# Designing a minibinder for an EFTs/EF1B dimerisation domain-containing protein

The target is the translation elongation factor EFTs/EF1B dimerisation domain-containing protein of a Xanthomonadales bacterium.

Target sequence: MSRPSAPALRYREAYVHENRIGVLVEFALESEFTMRIDAFGELARQVAMQIAATDPSSLEALLEQAWLRAPERSVATHIGQVGAVLQERLEIARFIRWG

Starting binder: NNEEEDLDYIKIAKKAKEFKSELEQFKKIIKKQAKSKKQLKKIINSSEFKKELEEAKNEFLKQIDKDDEFYKAIEQVAELQNWKMKKKLEELAQ

This is the structural model for those sequences.
Amino acid sequence: MSRPSAPALRYREAYVHENRIGVLVEFALESEFTMRIDAFGELARQVAMQIAATDPSSLEALLEQAWLRAPERSVATHIGQVGAVLQERLEIARFIRWG
Amino acid sequence: NNEEEDLDYIKIAKKAKEFKSELEQFKKIIKKQAKSKKQLKKIINSSEFKKELEEAKNEFLKQIDKDDEFYKAIEQVAELQNWKMKKKLEELAQ
Repeated sequence: MSRPSAPALRYREAYVHENRIGVLVEFALESEFTMRIDAFGELARQVAMQIAATDPSSLEALLEQAWLRAPERSVATHIGQVGAVLQERLEIARFIRWG
Repeated sequence: NNEEEDLDYIKIAKKAKEFKSELEQFKKIIKKQAKSKKQLKKIINSSEFKKELEEAKNEFLKQIDKDDEFYKAIEQVAELQNWKMKKKLEELAQ
């Protein structure tokens, strides 16, 4: 079931691993101030690196993966925890992996 | 092994909620004082309002060790929450 709307702002993170794998991931967020918060920046980098490492077949598959640095929780759960810190909706909108 | 990824986001979120609760009380006081949108705009643009927000953040942060990554995370989130509250009040004053 798709959501009626996503947060309006977009942030894009890029990651290239060993000149072989390229990732571009797009986050949807509610406030521009969040783009300057270290917790968000680290989340964005770590998600891009996880996409590179695991080659998820879809956004749903990515969200269901164990978070590599803390496998007791899913990627979706970890994003939710960062969103709770920021007190706003925070979502992955889309990604692409080349390699 | 990366030490920077071990922040306790549940603990940070709980502290962020405490500060947000303090800011909600402050917001209620400001909304009671302002009897018009023009008065609200005057209040939120005043140097006293800016000083009170900064003091609320600094007083809240006194409970946290300044050399801790936890302190730095809470400081950034408190700054975000001050920004959000001011934006909300500005919207009400439009």

All structures, and all verdicts on whether binding rises, falls or holds steady, come from computation rather than measurement.

## I10V/L80W

What happens when the binder takes I10V/L80W?

The predicted effect is strongly negative, and no reliable complex emerges. In the starting template, I10 only grazes target Q81, while L80 rests against target F33 and L86. Tryptophan may be too bulky for that hydrophobic spot, though neither replacement is tested alone.

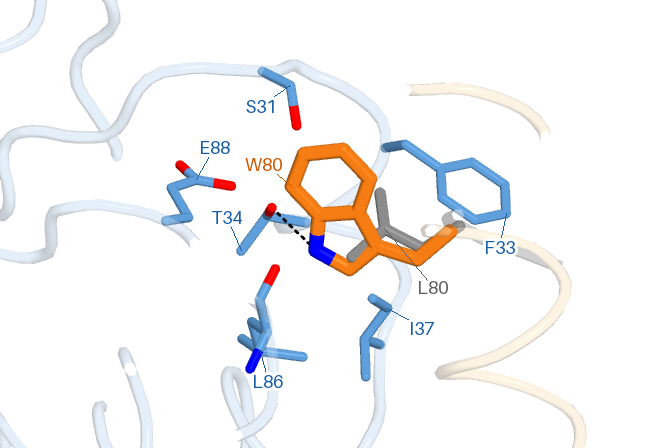
L80W near target F33, I37 and L86, with the old side chain gray, the new one orange and target residues blue. The close-ups each come from a single predicted structure, whose polar contacts are dashed; the text follows the consensus of the predictions, so the two can differ.

## E3D/A16S

How does E3D/A16S compare with the template?

It outperforms in silico and becomes the new template. Loop position 3 has no lasting target contact either way. In helix 1, A16 hydrogen-bonds through its backbone to target Q87, whereas S16 bonds to the backbone of target V85. The added hydroxyl is a plausible source of the gain, although the replacements come together.

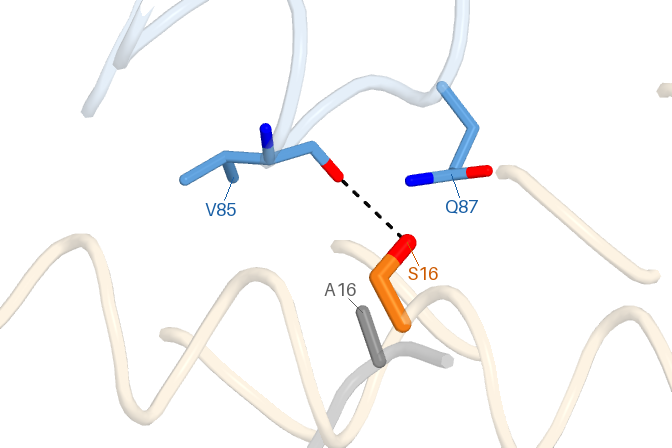
A16S beside target V85 and Q87.

## N2T/E79F/Q81N/K84Y

What does N2T/E79F/Q81N/K84Y do?

It is predicted to be highly deleterious, leaving the binder's placement uncertain. In the template, N2 makes a backbone hydrogen bond to target R69, E79 lies against target F33, and Q81 brushes target L86 and Q87. Binder K84 hydrogen-bonds to the backbone of those last residues and forms a salt bridge with target E88. Tyrosine lacks the charge for that bridge, which is one possible cause.

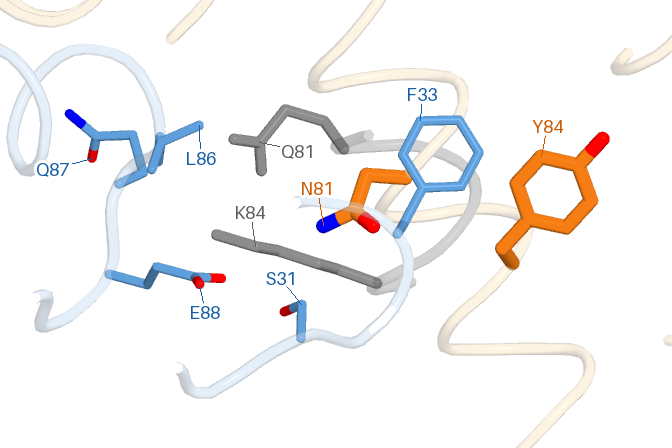
K84Y and Q81N, overlaid on the template's pose, near target L86, Q87 and E88.

## E4Y/S21A/K27E/M85L

How does the binder respond to E4Y/S21A/K27E/M85L?

Predicted binding is stronger, so these replacements join the template. None of the positions touches the target consistently, before or after, although binder N2 now leans on target R69. The contacts offer little explanation. Alanine and leucine suit helices and might steady the fold.

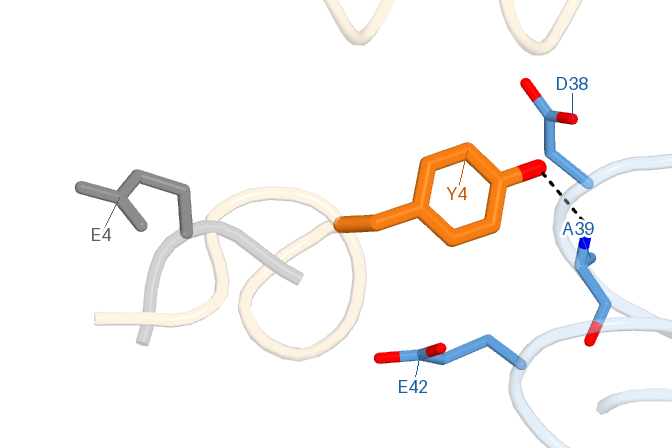
E4Y near target D38, A39 and E42, with the old binder overlaid on the new pose.

## S16T

What follows from S16T in helix 1?

This design underperforms badly in silico, and serine stays. Threonine keeps the hydrogen bond to the target V85 backbone. Binder V77 and L80 gain hydrophobic contacts, but binder K84 loses its bond to the target L86 backbone, and N2 slips off target R69. The extra methyl group may shift how the binder sits.

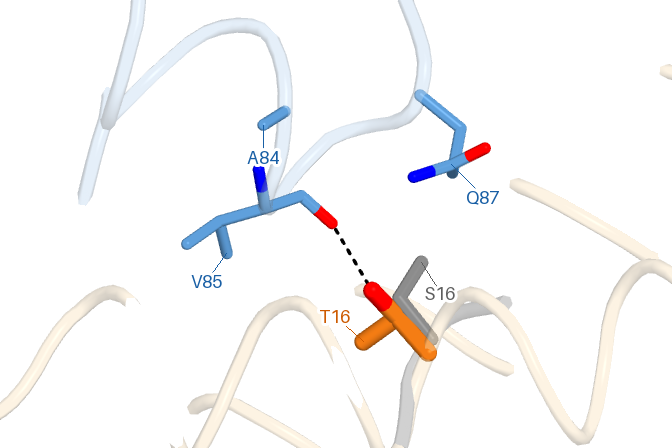
S16T alongside target A84, V85 and Q87.

## Y4S/E5A/K17M/W83Y

How does Y4S/E5A/K17M/W83Y fare?

Predicted binding is far weaker, with no trustworthy pose. Template Y4 has no regular partner, E5 skims target R69, R73 and H78, and K17 skims target Q87. The most substantial contact altered is that of W83, which covers target S31, E32 and F33. Tyrosine's smaller ring may cover them less well, but its share of the loss is unknown.

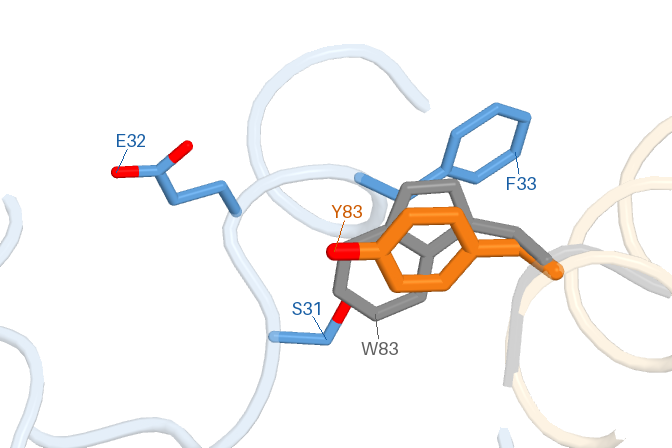
W83Y facing target S31, E32 and F33.

## Y4D/E5M/K17L/V77D

What about Y4D/E5M/K17L/V77D?

The predicted effect is sharply negative, and the complex cannot be modelled with confidence. These binder positions touch the target lightly at most, so lost contacts say little. V77D puts a charge near the hydrophobic target V85, and E5M removes an acid near target arginines. Either could be costly.

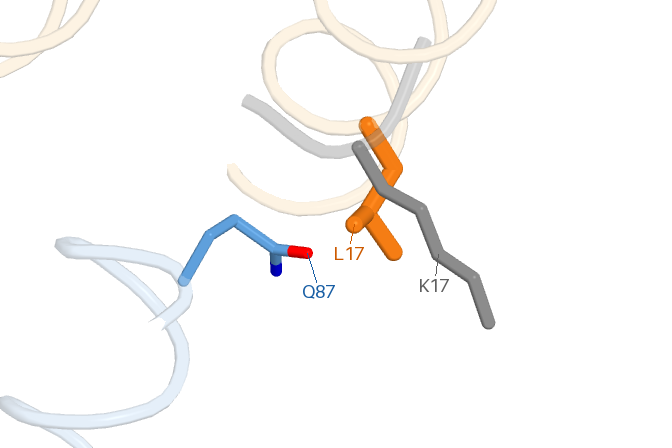
K17L near target Q87, with the variant placed on the template's pose.

## Y4N/E5N/L80I/K84D

Where does Y4N/E5N/L80I/K84D leave the design?

It falls far behind the template in silico, without a dependable pose. Besides altering the lightly engaged loop, it reshapes the side chain at 80 that meets target F33 and L86. It also turns K84, the salt-bridge partner of target E88, into an acid. Repulsion is a reasonable suspect, though not an isolated one.

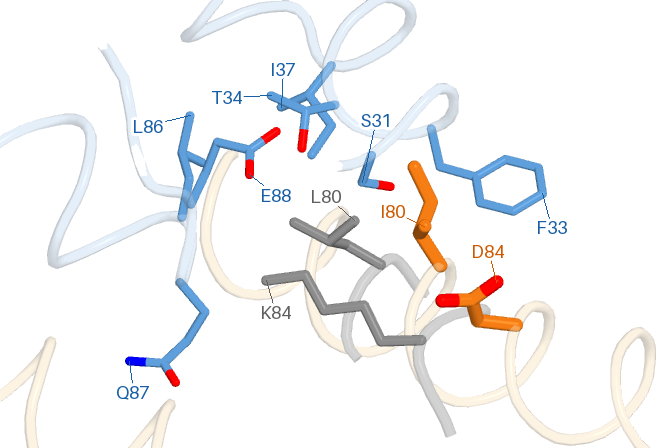
L80I and K84D among target F33, L86, Q87 and E88.

## E5D/S16I

What is the effect of E5D/S16I?

The pair is predicted to be severely deleterious. Binder D5 settles against target R69, which E5 only brushes, and Y4 and V77 gain contacts. However, I16 has no hydroxyl, loses the bond to the target V85 backbone and makes only glancing contact with target V85 and Q87. As with threonine, a branched side chain may fit poorly here.

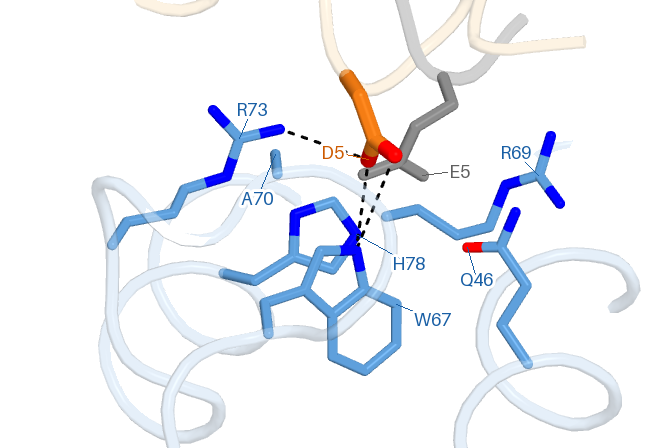
E5D near target W67, R69 and R73, with the old binder superimposed on the new pose.

## Q81H

How does Q81H in helix 4 turn out?

It is predicted to be beneficial and is carried into the template. Glutamine and histidine both lie against target Q87. Binder K17 now presses on that residue too, while K84 gives up packing against target E88 but keeps the salt bridge. The flat, polar ring may support Q87 better, though the contacts change little.

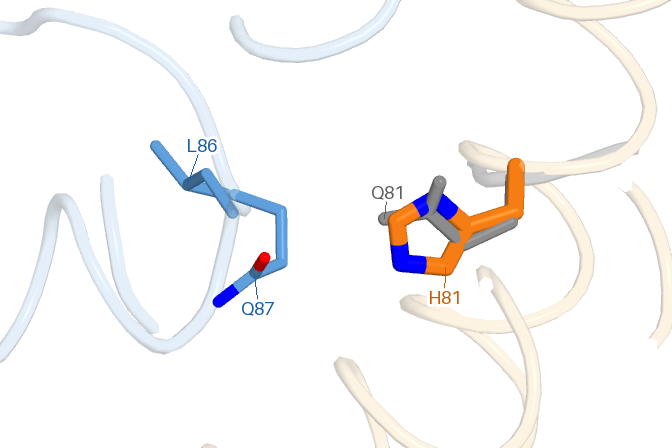
Q81H next to target L86 and Q87.

## Y4I/I12P

What comes of Y4I/I12P?

Predicted binding drops steeply, and no convincing pose remains. Template Y4 makes no persistent contact, but I12 nestles against target V85. Proline cannot donate a backbone hydrogen bond and probably distorts helix 1 where it meets the target.

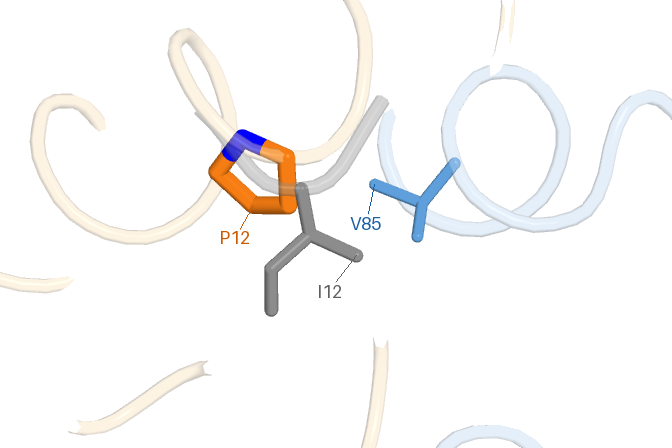
I12P opposite target V85.

## S16A

What does S16A do on its own?

It underperforms by a wide margin in silico, with no well-defined complex. Alanine lacks the hydroxyl that lets S16 bond to the target V85 backbone. This supports a role for serine in the earlier E3D/A16S gain. Yet the starting binder adopts a pose with alanine here, so the size of the penalty may depend on the surrounding sequence.

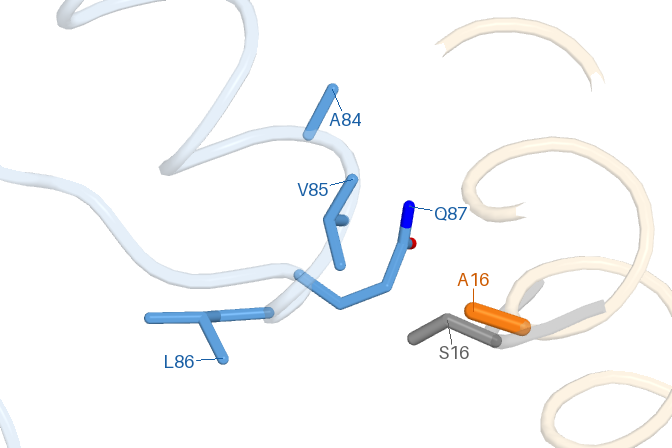
S16A beside target A84, V85, L86 and Q87.

## W83M

How does W83M affect the design?

Predicted binding is weaker, and tryptophan is retained. W83 spans target S31, E32 and F33, whereas methionine reaches only F33. Binder E79 also loses target F33, and K84 loses its bond to the target Q87 backbone. A flexible chain seems a poor substitute for the broad indole ring.

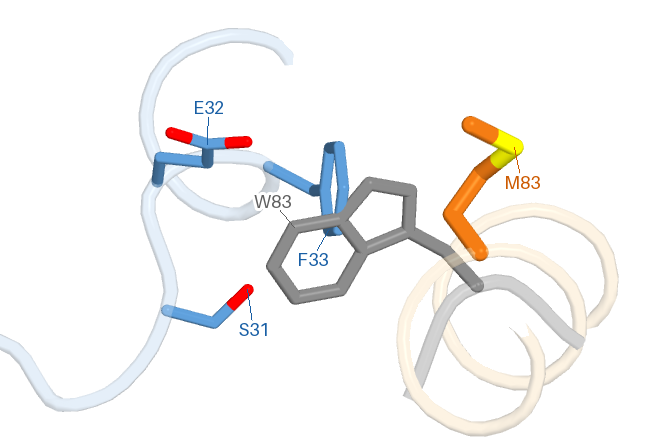
W83M against target S31, E32 and F33.

## Y9F

What changes with Y9F in helix 1?

The predicted effect is negative. Phenylalanine preserves packing against target H78, V82 and V85 but no longer reaches target A39. Target I37 also trades its contact with binder Q76 for one with L80. Tyrosine's hydroxyl apparently supplies useful reach, even though no hydrogen bond is seen.

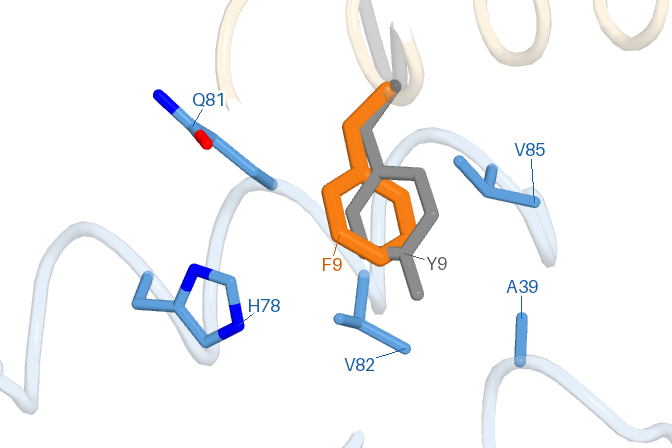
Y9F among target A39, H78, V82 and V85.

## K20L/Q76R

How does the design do with K20L/Q76R?

It is far weaker in predicted binding, and its pose is unresolved. Template K20 lies along target Q87. Binder Q76 fits against target I37 and D38, hydrogen-bonding to both the backbone and side chain of D38. Arginine could in principle pair with that acid, but may be too long for this geometry. K20L could also contribute.

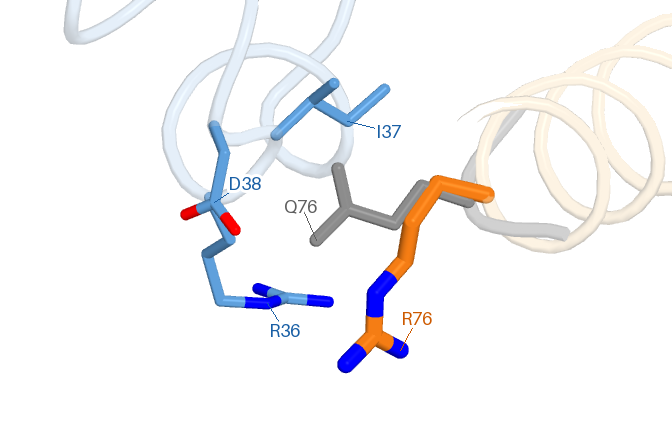
Q76R near target R36, I37 and D38.

## S16K/Q76E

What results from S16K/Q76E?

A large negative effect is predicted, with no credible pose, so the template stands. Lysine puts a long chain where the small S16 bonds to target V85. Glutamate replaces the hydrogen-bond-donating amide of Q76 with a negative charge beside target D38. Both look unfavorable, and their effects cannot be separated.

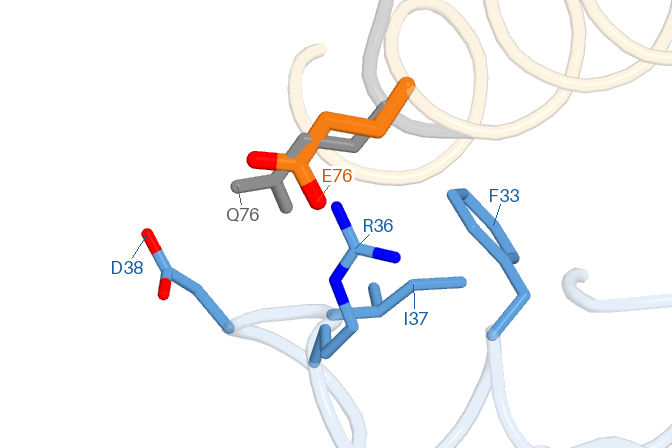
Q76E near target F33, R36, I37 and D38.

## The resulting binder

The best design carries E3D/E4Y/A16S/S21A/K27E/Q81H/M85L. It far outperforms the starting binder in silico, and its interface is modelled with confidence.

Final binder: NNDYEDLDYIKIAKKSKEFKAELEQFEKIIKKQAKSKKQLKKIINSSEFKKELEEAKNEFLKQIDKDDEFYKAIEQVAELHNWKLKKKLEELAQ

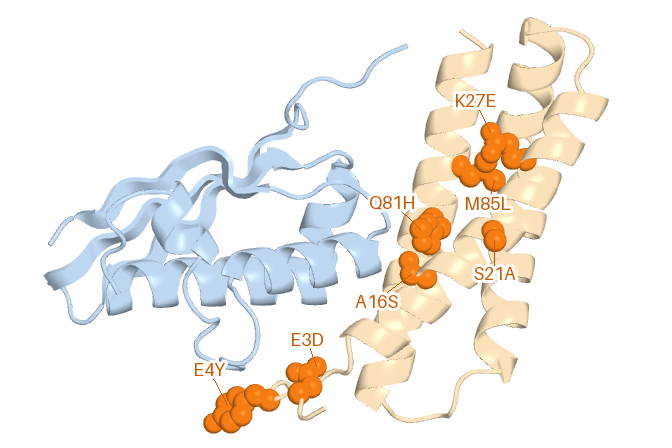
The final complex, with the target pale blue, the binder pale orange and side chains that differ from the start as orange spheres.

## What does this target want from a binder?

On helix 1, the predictions favor nonpolar packing around target V85 from binder Y9, I12 and A13, with tyrosine preferred to phenylalanine at 9. Position 16 does best with serine, which is small and can bond to the target backbone. Alanine and threonine each do much worse there as single replacements.

On helix 4, they favor tryptophan at 83 across target S31, E32 and F33, and histidine at 81, which joins binder K17 and K20 around target Q87. The best design also keeps a neutral amide at 76 for target D38, leucine at 80 for target F33 and L86, and a positive charge at 84 for target E88. These last preferences are less certain, since those positions change only in combination.

In the binder's N-terminal loop, E5 hydrogen-bonds to target W67 and forms a salt bridge with target R73, while D3 sits near the like-charged target E72, a possible liability.

The predictions argue against larger side chains at 16 and a smaller one at 83. More tentatively, they disfavor proline within helix 1, extra bulk at 80, charged residues at 76 or 77, and loss of the positive charge at 84.